Fitting a minibinder to the helical surface of a CopG family regulator

The binding site on this target, a CopG family transcriptional regulator from the TACK group, is a long helical stretch with a nonpolar middle and charged ends. A binder has to cover its alanine, leucine, isoleucine and methionine side chains while leaving the nearby charges either paired or in water. Here an 85-residue minibinder is varied against that surface, and each variant is built on and compared with the current lead. All structures and outcomes are computed predictions, and none has been checked in the laboratory.

Target sequence: MASTTVSVKVPKELKEELERYGVDINEVIRRALEEELKRMKLQEAAKMIDEASKILLQIPEEEIIRSIREDRSAR

Starting binder: MTIAEKVLTLLNLVLEAGDAGITESLVESVMELVDDPKEGRIIKKALKKMKKGAIKMNPGLKDIFNEIFNKAIDAVDVAMAKKSQ

In silico complex, binder last:
């Protein structure tokens, strides 16, 4: 629904060669932008996971184990 | 290694795998990392708690957190099933 246009100038030969191979250039560009955004979000998520790990490392091991409603450990 | 250390190691393995899915290499690494199915269940519970907390902290990254944590959880399931063969 909410969309916009992104334009880029490329060498004419590049465009013509891609079209000769039947490449949907708009789809390639859309996929590339989505992948770049995903990469940026992954970097941010990795940083947040590092911060959250400080909390996890502070939880006593036995408390983590006790939070499980499973039967007793086999070991 | 503590449960916390194993959880973090697992998440790093998943992040390093990128878009490759649950590869045989990832499964083998998880088999070495997780001692048995009991420990696997503990690790999965920790991952679910971390996922919930991460999404609460940054809801705009919900889809990415789901992808990362769910892949880690699934990798544990696959690895533990393979260990029982």
């Amino acid at each position: 629904m909410a969309s916009t246009t992104v334009s880029v100038k490329v060498p004419k030969e590049l465009k013509e060669e891609l079209e000769r191979y039947g490449v949907d250039i708009n789809e390639v560009i859309r996929r590339a932008l989505e992948e770049e955004l995903k990469r940026m979000k992954l970097q941010e998520a990795a940083k947040m996971i590092d911060e959250a790990s400080k909390i996890l490392l502070q939880i006593p091991e036995e408390e983590i184990i006790r939070s499980i409603r499973e039967d007793r450990s086999a070991r | 290694m503590t449960i916390a250390e194993k959880v973090l190691t697992l998440l790093n393995l998943v992040l390093e795998a990128g878009d490759a899915g649950i590869t045989e290499s990832l499964v083998e690494s998880v088999m070495e990392l997780v001692d048995d199915p009991k420990e696997g269940r503990i690790i999965k519970k920790a991952l679910k708690k971390m996922k919930k907390g991460a999404i609460k902290m940054n809801p705009g990254l919900k889809d990415i957190f789901n992808e990362i944590f769910n892949k880690a959880i699934d990798a544990v399931d696959v690895a533990m099933a393979k260990k029982s063969q």

In the starting design, the binder's first helix runs along the target from A46 to E61, and its third helix meets target S67 and I68. Its fourth helix and the preceding loop cover the target from K38 to M48.

The variant L15H/L61S/E67D is predicted to be damaging. In the current lead, binder L15 rests on target A46, the loop residue L61 lies against target K41, E44 and A45, and binder E67 forms a salt bridge with target K38. The variant cannot be placed reliably, so its contacts are unknown. Losing nonpolar surface and shortening the acidic side chain could both contribute.

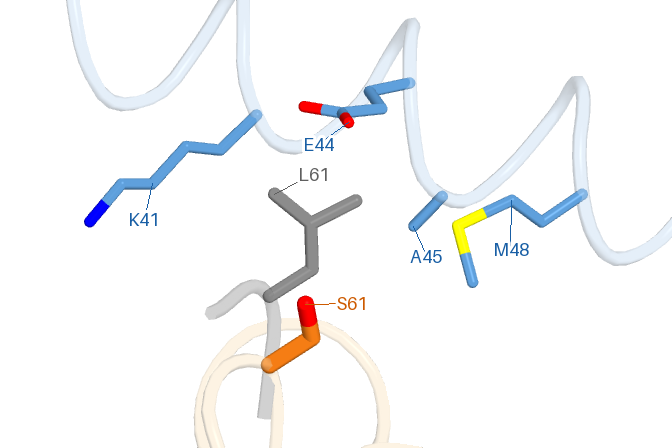
Binder L61S beside target K41, E44, A45 and M48, with the old side chain in gray, the new one in orange and target residues in blue. Only one of the repeated predictions is pictured each time, with dashes for its possible hydrogen bonds; a bond that most other predictions lack is treated as absent in the text.

L15F/D36E is predicted to be tolerated, with no real gain, and is not kept. Phenylalanine in the first helix retains the contact with target A46 and extends to I49, while binder loop position 36 has no lasting contact with either acid. There seems to be room for a ring at position 15, but little reward for it.

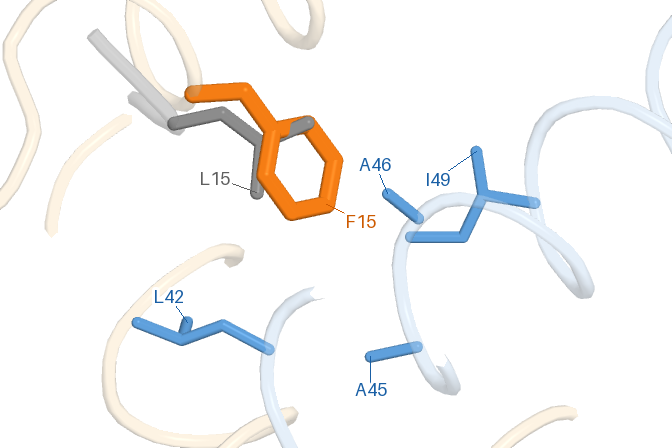
Binder L15F with target L42, A45, A46 and I49.

For D35K/L61N, the predicted effect is damaging. No dependable binding arrangement emerges. Binder D35 sits in a loop without a steady target partner, so suspicion falls on replacing the interfacial leucine with a polar amide, although the charge reversal could act indirectly.

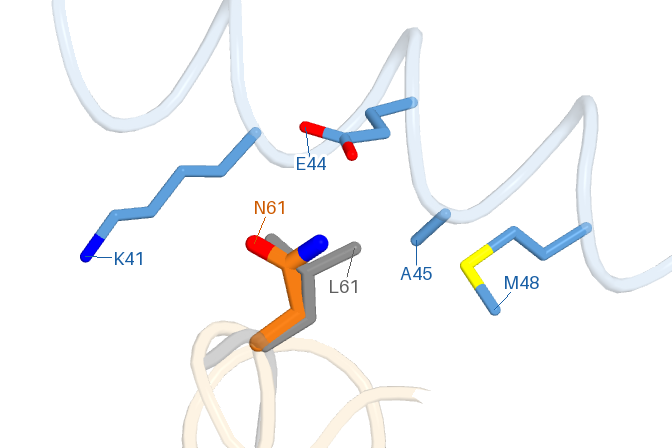
Binder L61N, superimposed on the current lead's pose, near target K41, E44, A45 and M48.

D36F/K49W/L61E is also predicted to be damaging. Its position on the target is uncertain. Tryptophan removes the third-helix amine that hydrogen-bonds to target S67, and glutamate at binder position 61 would bring a negative charge close to target E44. Either could be costly, as could a greasy ring in place of the loop aspartate.

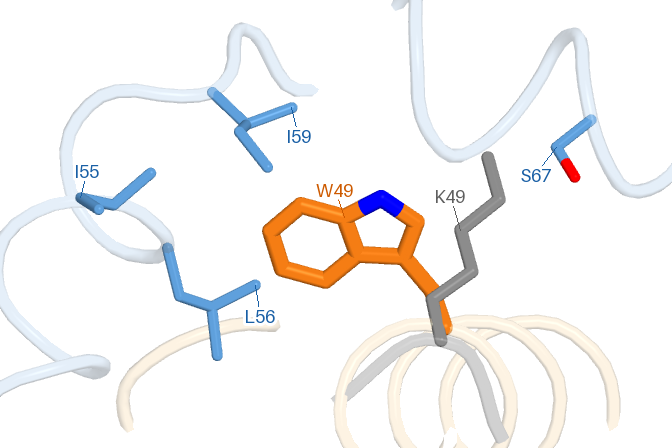
Binder K49W with target I55, L56, I59 and S67.

The pair A4V/I68L is predicted to be tolerated, faring about as well as the current lead, which stays. Valine in the first helix keeps alanine's contact with target L56 and also reaches target L57 and I64. In the fourth helix, leucine sits on target L42 just as isoleucine does. Touching more of the target does not automatically make a better design.

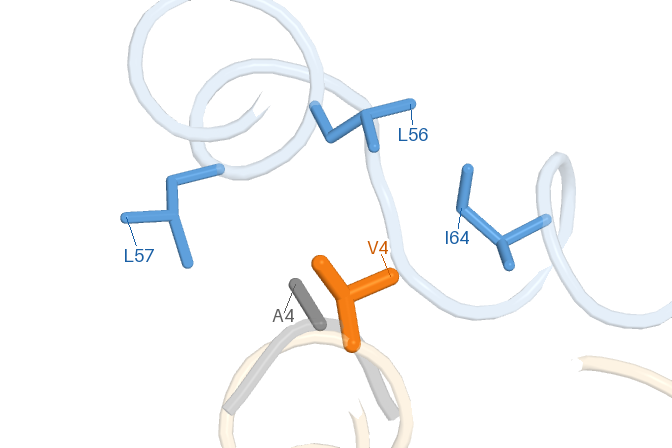
Binder A4V with target L56, L57 and I64.

V7I/L61K/F69M comes out as damaging in the prediction. Of the replaced binder residues, only L61 steadily touches the target in the current lead. A lysine there might be repelled by target K41, but the variant has no trustworthy pose, and the changes in the first and fourth helices could also disturb the binder's own packing.

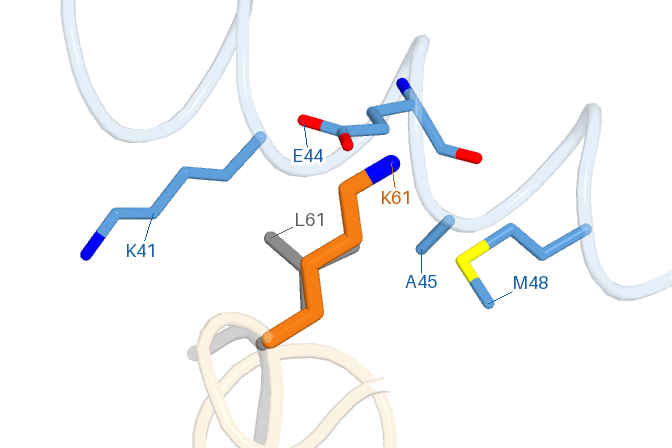
Binder L61K, overlaid on the current lead's pose, beside target K41, E44, A45 and M48.

Combining R41E/E67Q/F69N is predicted to be damaging. The model does not settle on a complex. Glutamine cannot preserve the fourth helix's salt bridge to target K38, which is one possible cause. Binder R41, in the third helix, and F69 have no steady target contacts beforehand, so any effect of replacing them may be indirect.

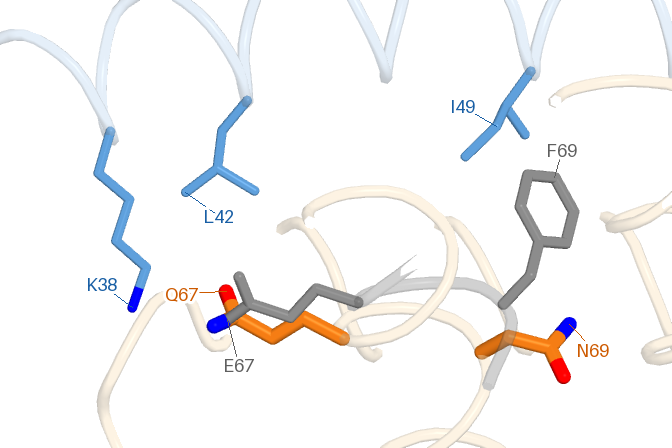
Binder E67Q and F69N with target K38, L42 and I49.

A46T/G60D is predicted to be strongly advantageous and becomes the current lead. Binder A46, in the third helix, has no steady contact, whereas threonine grazes target L56, I64 and I68. Loop position 60 only brushes target K41, before and after. The branched threonine may begin to fill a gap, but such light contacts do not account for so large a gain, and neither mutation is tested alone.

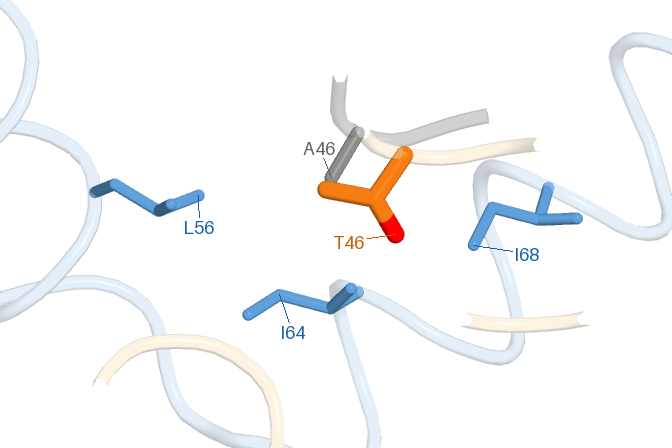
Binder A46T with target L56, I64 and I68.

On this background, I3T/L61K is predicted to be severely damaging. In the current lead, binder I3 lies against target E61 and hydrogen-bonds to it through the backbone, while binder L61 covers target K41, E44 and A45. The variant has no reliable placement, perhaps because it loses nonpolar contact at both ends of the site together.

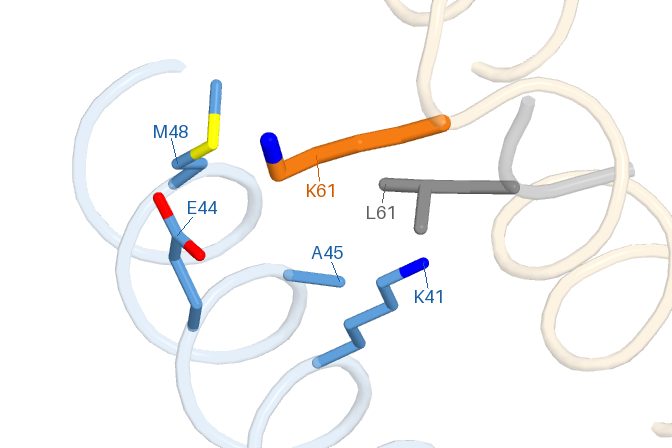
Binder L61K with target K41, E44, A45 and M48.

The prediction for L8K/L61F is advantageous, and both mutations are carried forward. In the current lead, binder L8 touches target S53; lysine reaches L57 as well, plausibly using its long hydrocarbon stem while its charge stays in water. Phenylalanine in the loop keeps target K41 and E44 but exchanges A45 for M48. Meanwhile binder M50 shifts from target L56 to A52, and binder N58 loses a hydrogen bond to target E44. The gain cannot be assigned to either mutation alone.

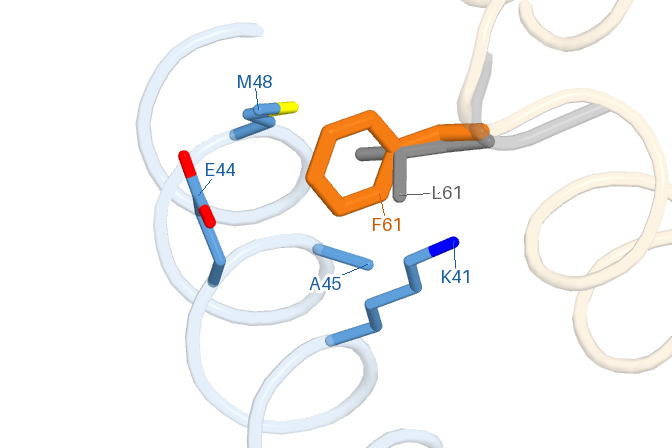
Binder L61F with target K41, E44, A45 and M48.

A54L/D60G/F61L is predicted to be advantageous and takes over as the current lead. Leucine at position 54 of the third helix reaches target M48 and I49, where alanine makes no steady contact. The other mutations restore the starting loop, with G60 skimming target K41 and L61 back on target A45. Binder N58 regains its hydrogen bond to target E44, binder M57 meets target M48, and binder I64 meets target A45. Fuller burial of the nonpolar middle and a better seated loop are both likely contributors.

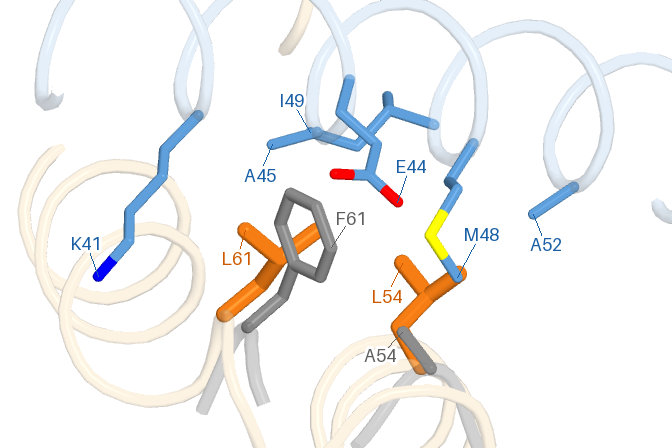
Binder F61L and A54L with target K41, E44, A45, M48, I49 and A52.

I3L/K8L/L61Y is predicted to be damaging. Binder L3 keeps the interactions with target E61 and adds target I64, but L8 lets go of target L57, and tyrosine trades target A45 for M48. Binder T46 loses target L56, binder M57 loses target M48, and the hydrogen bond from binder N58 disappears. The larger ring may displace its neighbors around the loop.

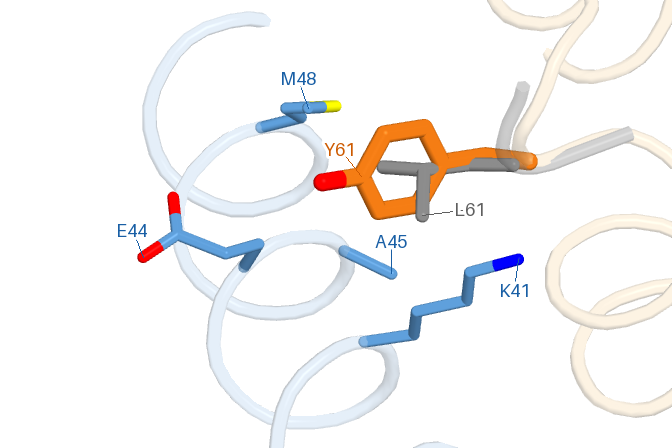
Binder L61Y with target K41, E44, A45 and M48.

A severely damaging effect is predicted for I3M/K49Y/M50G. In the current lead, binder I3 holds target E61, binder K49 hydrogen-bonds to target S67 and forms a salt bridge with D71, and binder M50 covers target A52 and S53. None of the replacements keeps a steady contact, and binder V7, L15 and T46 lose their partners too. Glycine removes a side chain and tends to weaken helices, which may help explain such widespread loosening.

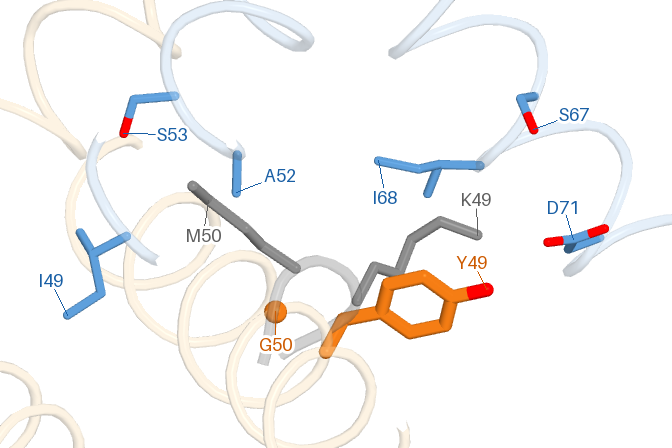
Binder K49Y and M50G with target I49, A52, S53, S67, I68 and D71.

With I3V/K8L/L61M, the change is predicted to be damaging. Valine preserves the interactions with target E61, and methionine adds target M48 to leucine's partners. Yet binder M57, N58 and I64 lose their links to target M48, E44 and A45, respectively, and binder L8 again falls short of target L57. Both variants that undo L8K fare worse, which hints at value in the lysine, though both also alter positions 3 and 61.

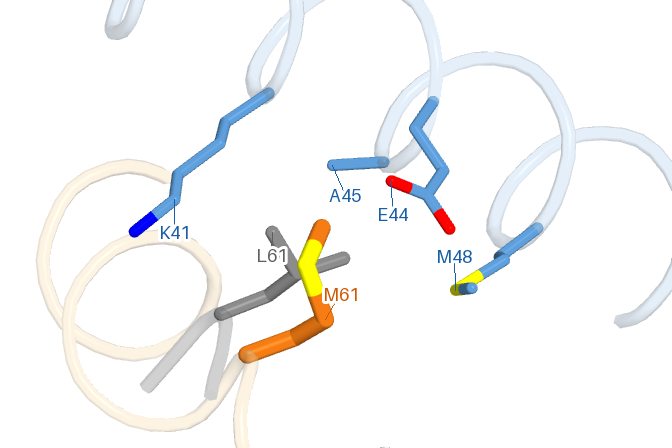
Binder L61M with target K41, E44, A45 and M48.

L61W/F65M is predicted to be damaging. Tryptophan keeps leucine's partners, adds target M48 and hydrogen-bonds to the backbone of target K41. Methionine in the fourth helix covers target A45, M48 and I49, as phenylalanine does. However, the same supporting contacts of binder M57, N58 and I64 vanish, suggesting that a bigger residue at position 61 gains contact at its neighbors' expense.

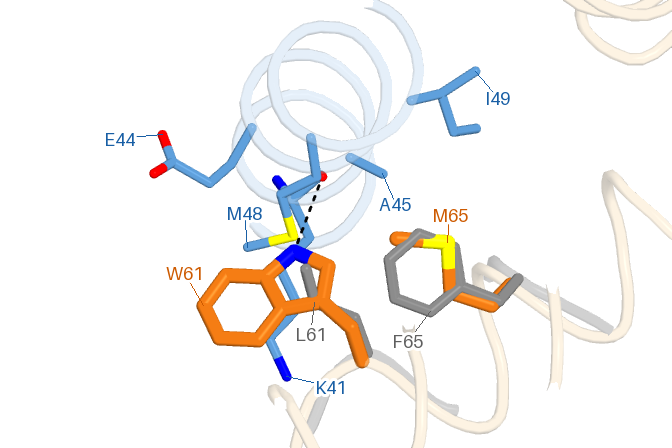
Binder L61W and F65M with target K41, E44, A45, M48 and I49.

The prediction marks I3R/L15S/L61Y as severely damaging. Arginine only skims target E61 and I65, despite a charge that might seem suited to glutamate. Serine gives up target A46, and tyrosine again swaps target A45 for M48. Binder A4 and V7 lose target L56, and binder E5 loses target L57, as though polar replacements toward both ends let the first helix peel away.

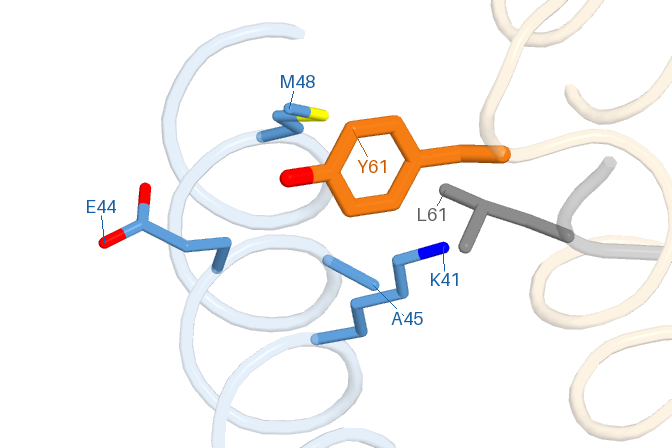
Binder L61Y beside target K41, E44, A45 and M48.

T46L/L61N is predicted to be damaging. Leucine in the third helix keeps target L56 and adds target I64. Asparagine hydrogen-bonds to target E44 but gives up the close packing against target K41, E44 and A45. That polar bond probably does not repay the lost nonpolar contact, although crowding at binder position 46 cannot be excluded.

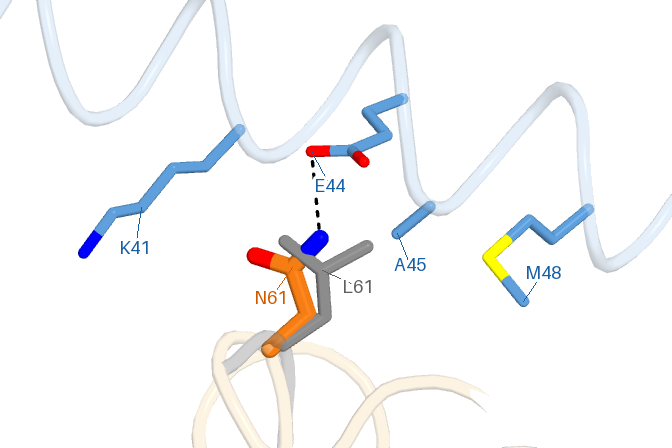
Binder L61N with target K41, E44, A45 and M48.

The best design overall carries L8K/A46T/A54L, a combination predicted to be strongly advantageous over the start, and its interface is modelled with confidence.

Final binder: MTIAEKVKTLLNLVLEAGDAGITESLVESVMELVDDPKEGRIIKKTLKKMKKGLIKMNPGLKDIFNEIFNKAIDAVDVAMAKKSQ

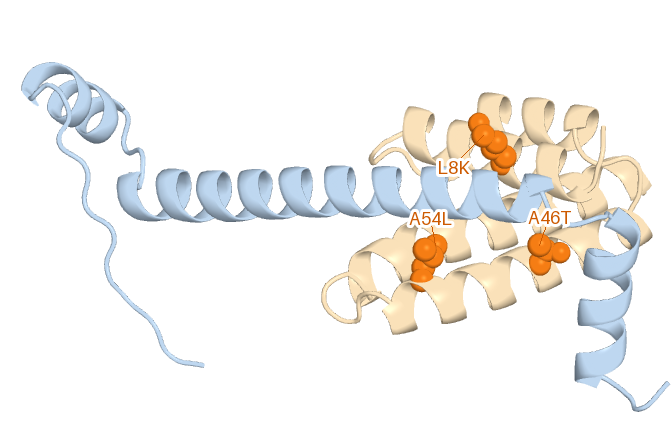
The whole final complex, with the target in pale blue, the binder in pale orange and the side chains of L8K, A46T and A54L as orange spheres.

The predictions favor continuous nonpolar cover of the target from L42 to L57. The binder's first helix supplies A4, V7, L11 and L15, its third supplies M50, L54 and M57, and its fourth supplies I64, F65, I68 and F69. Modest nonpolar exchanges at binder positions 4, 15 and 68 are tolerated without gain. The best design also has a small branched threonine at position 46 against target L56 and a long lysine at position 8 across target S53 and L57. Like L54, these arrive alongside other mutations, so their individual worth is inferred.

Toward the charged ends, the predictions favor keeping binder I3 on target E61, binder K49 by target S67 and D71, and binder E67 paired with target K38. At binder position 61, they favor leucine, which covers target A45 and the stems of K41 and E44 while letting binder N58 make its hydrogen bond. Every variant with a small polar or charged residue there fares worse, and longer or aromatic ones coincide with loss of that bond, even in the advantageous phenylalanine variant. The combined mutations also counsel against polar residues at binder positions 3 and 15, against stripping away K49 and M50, and against enlarging one side chain at the cost of the contacts around it.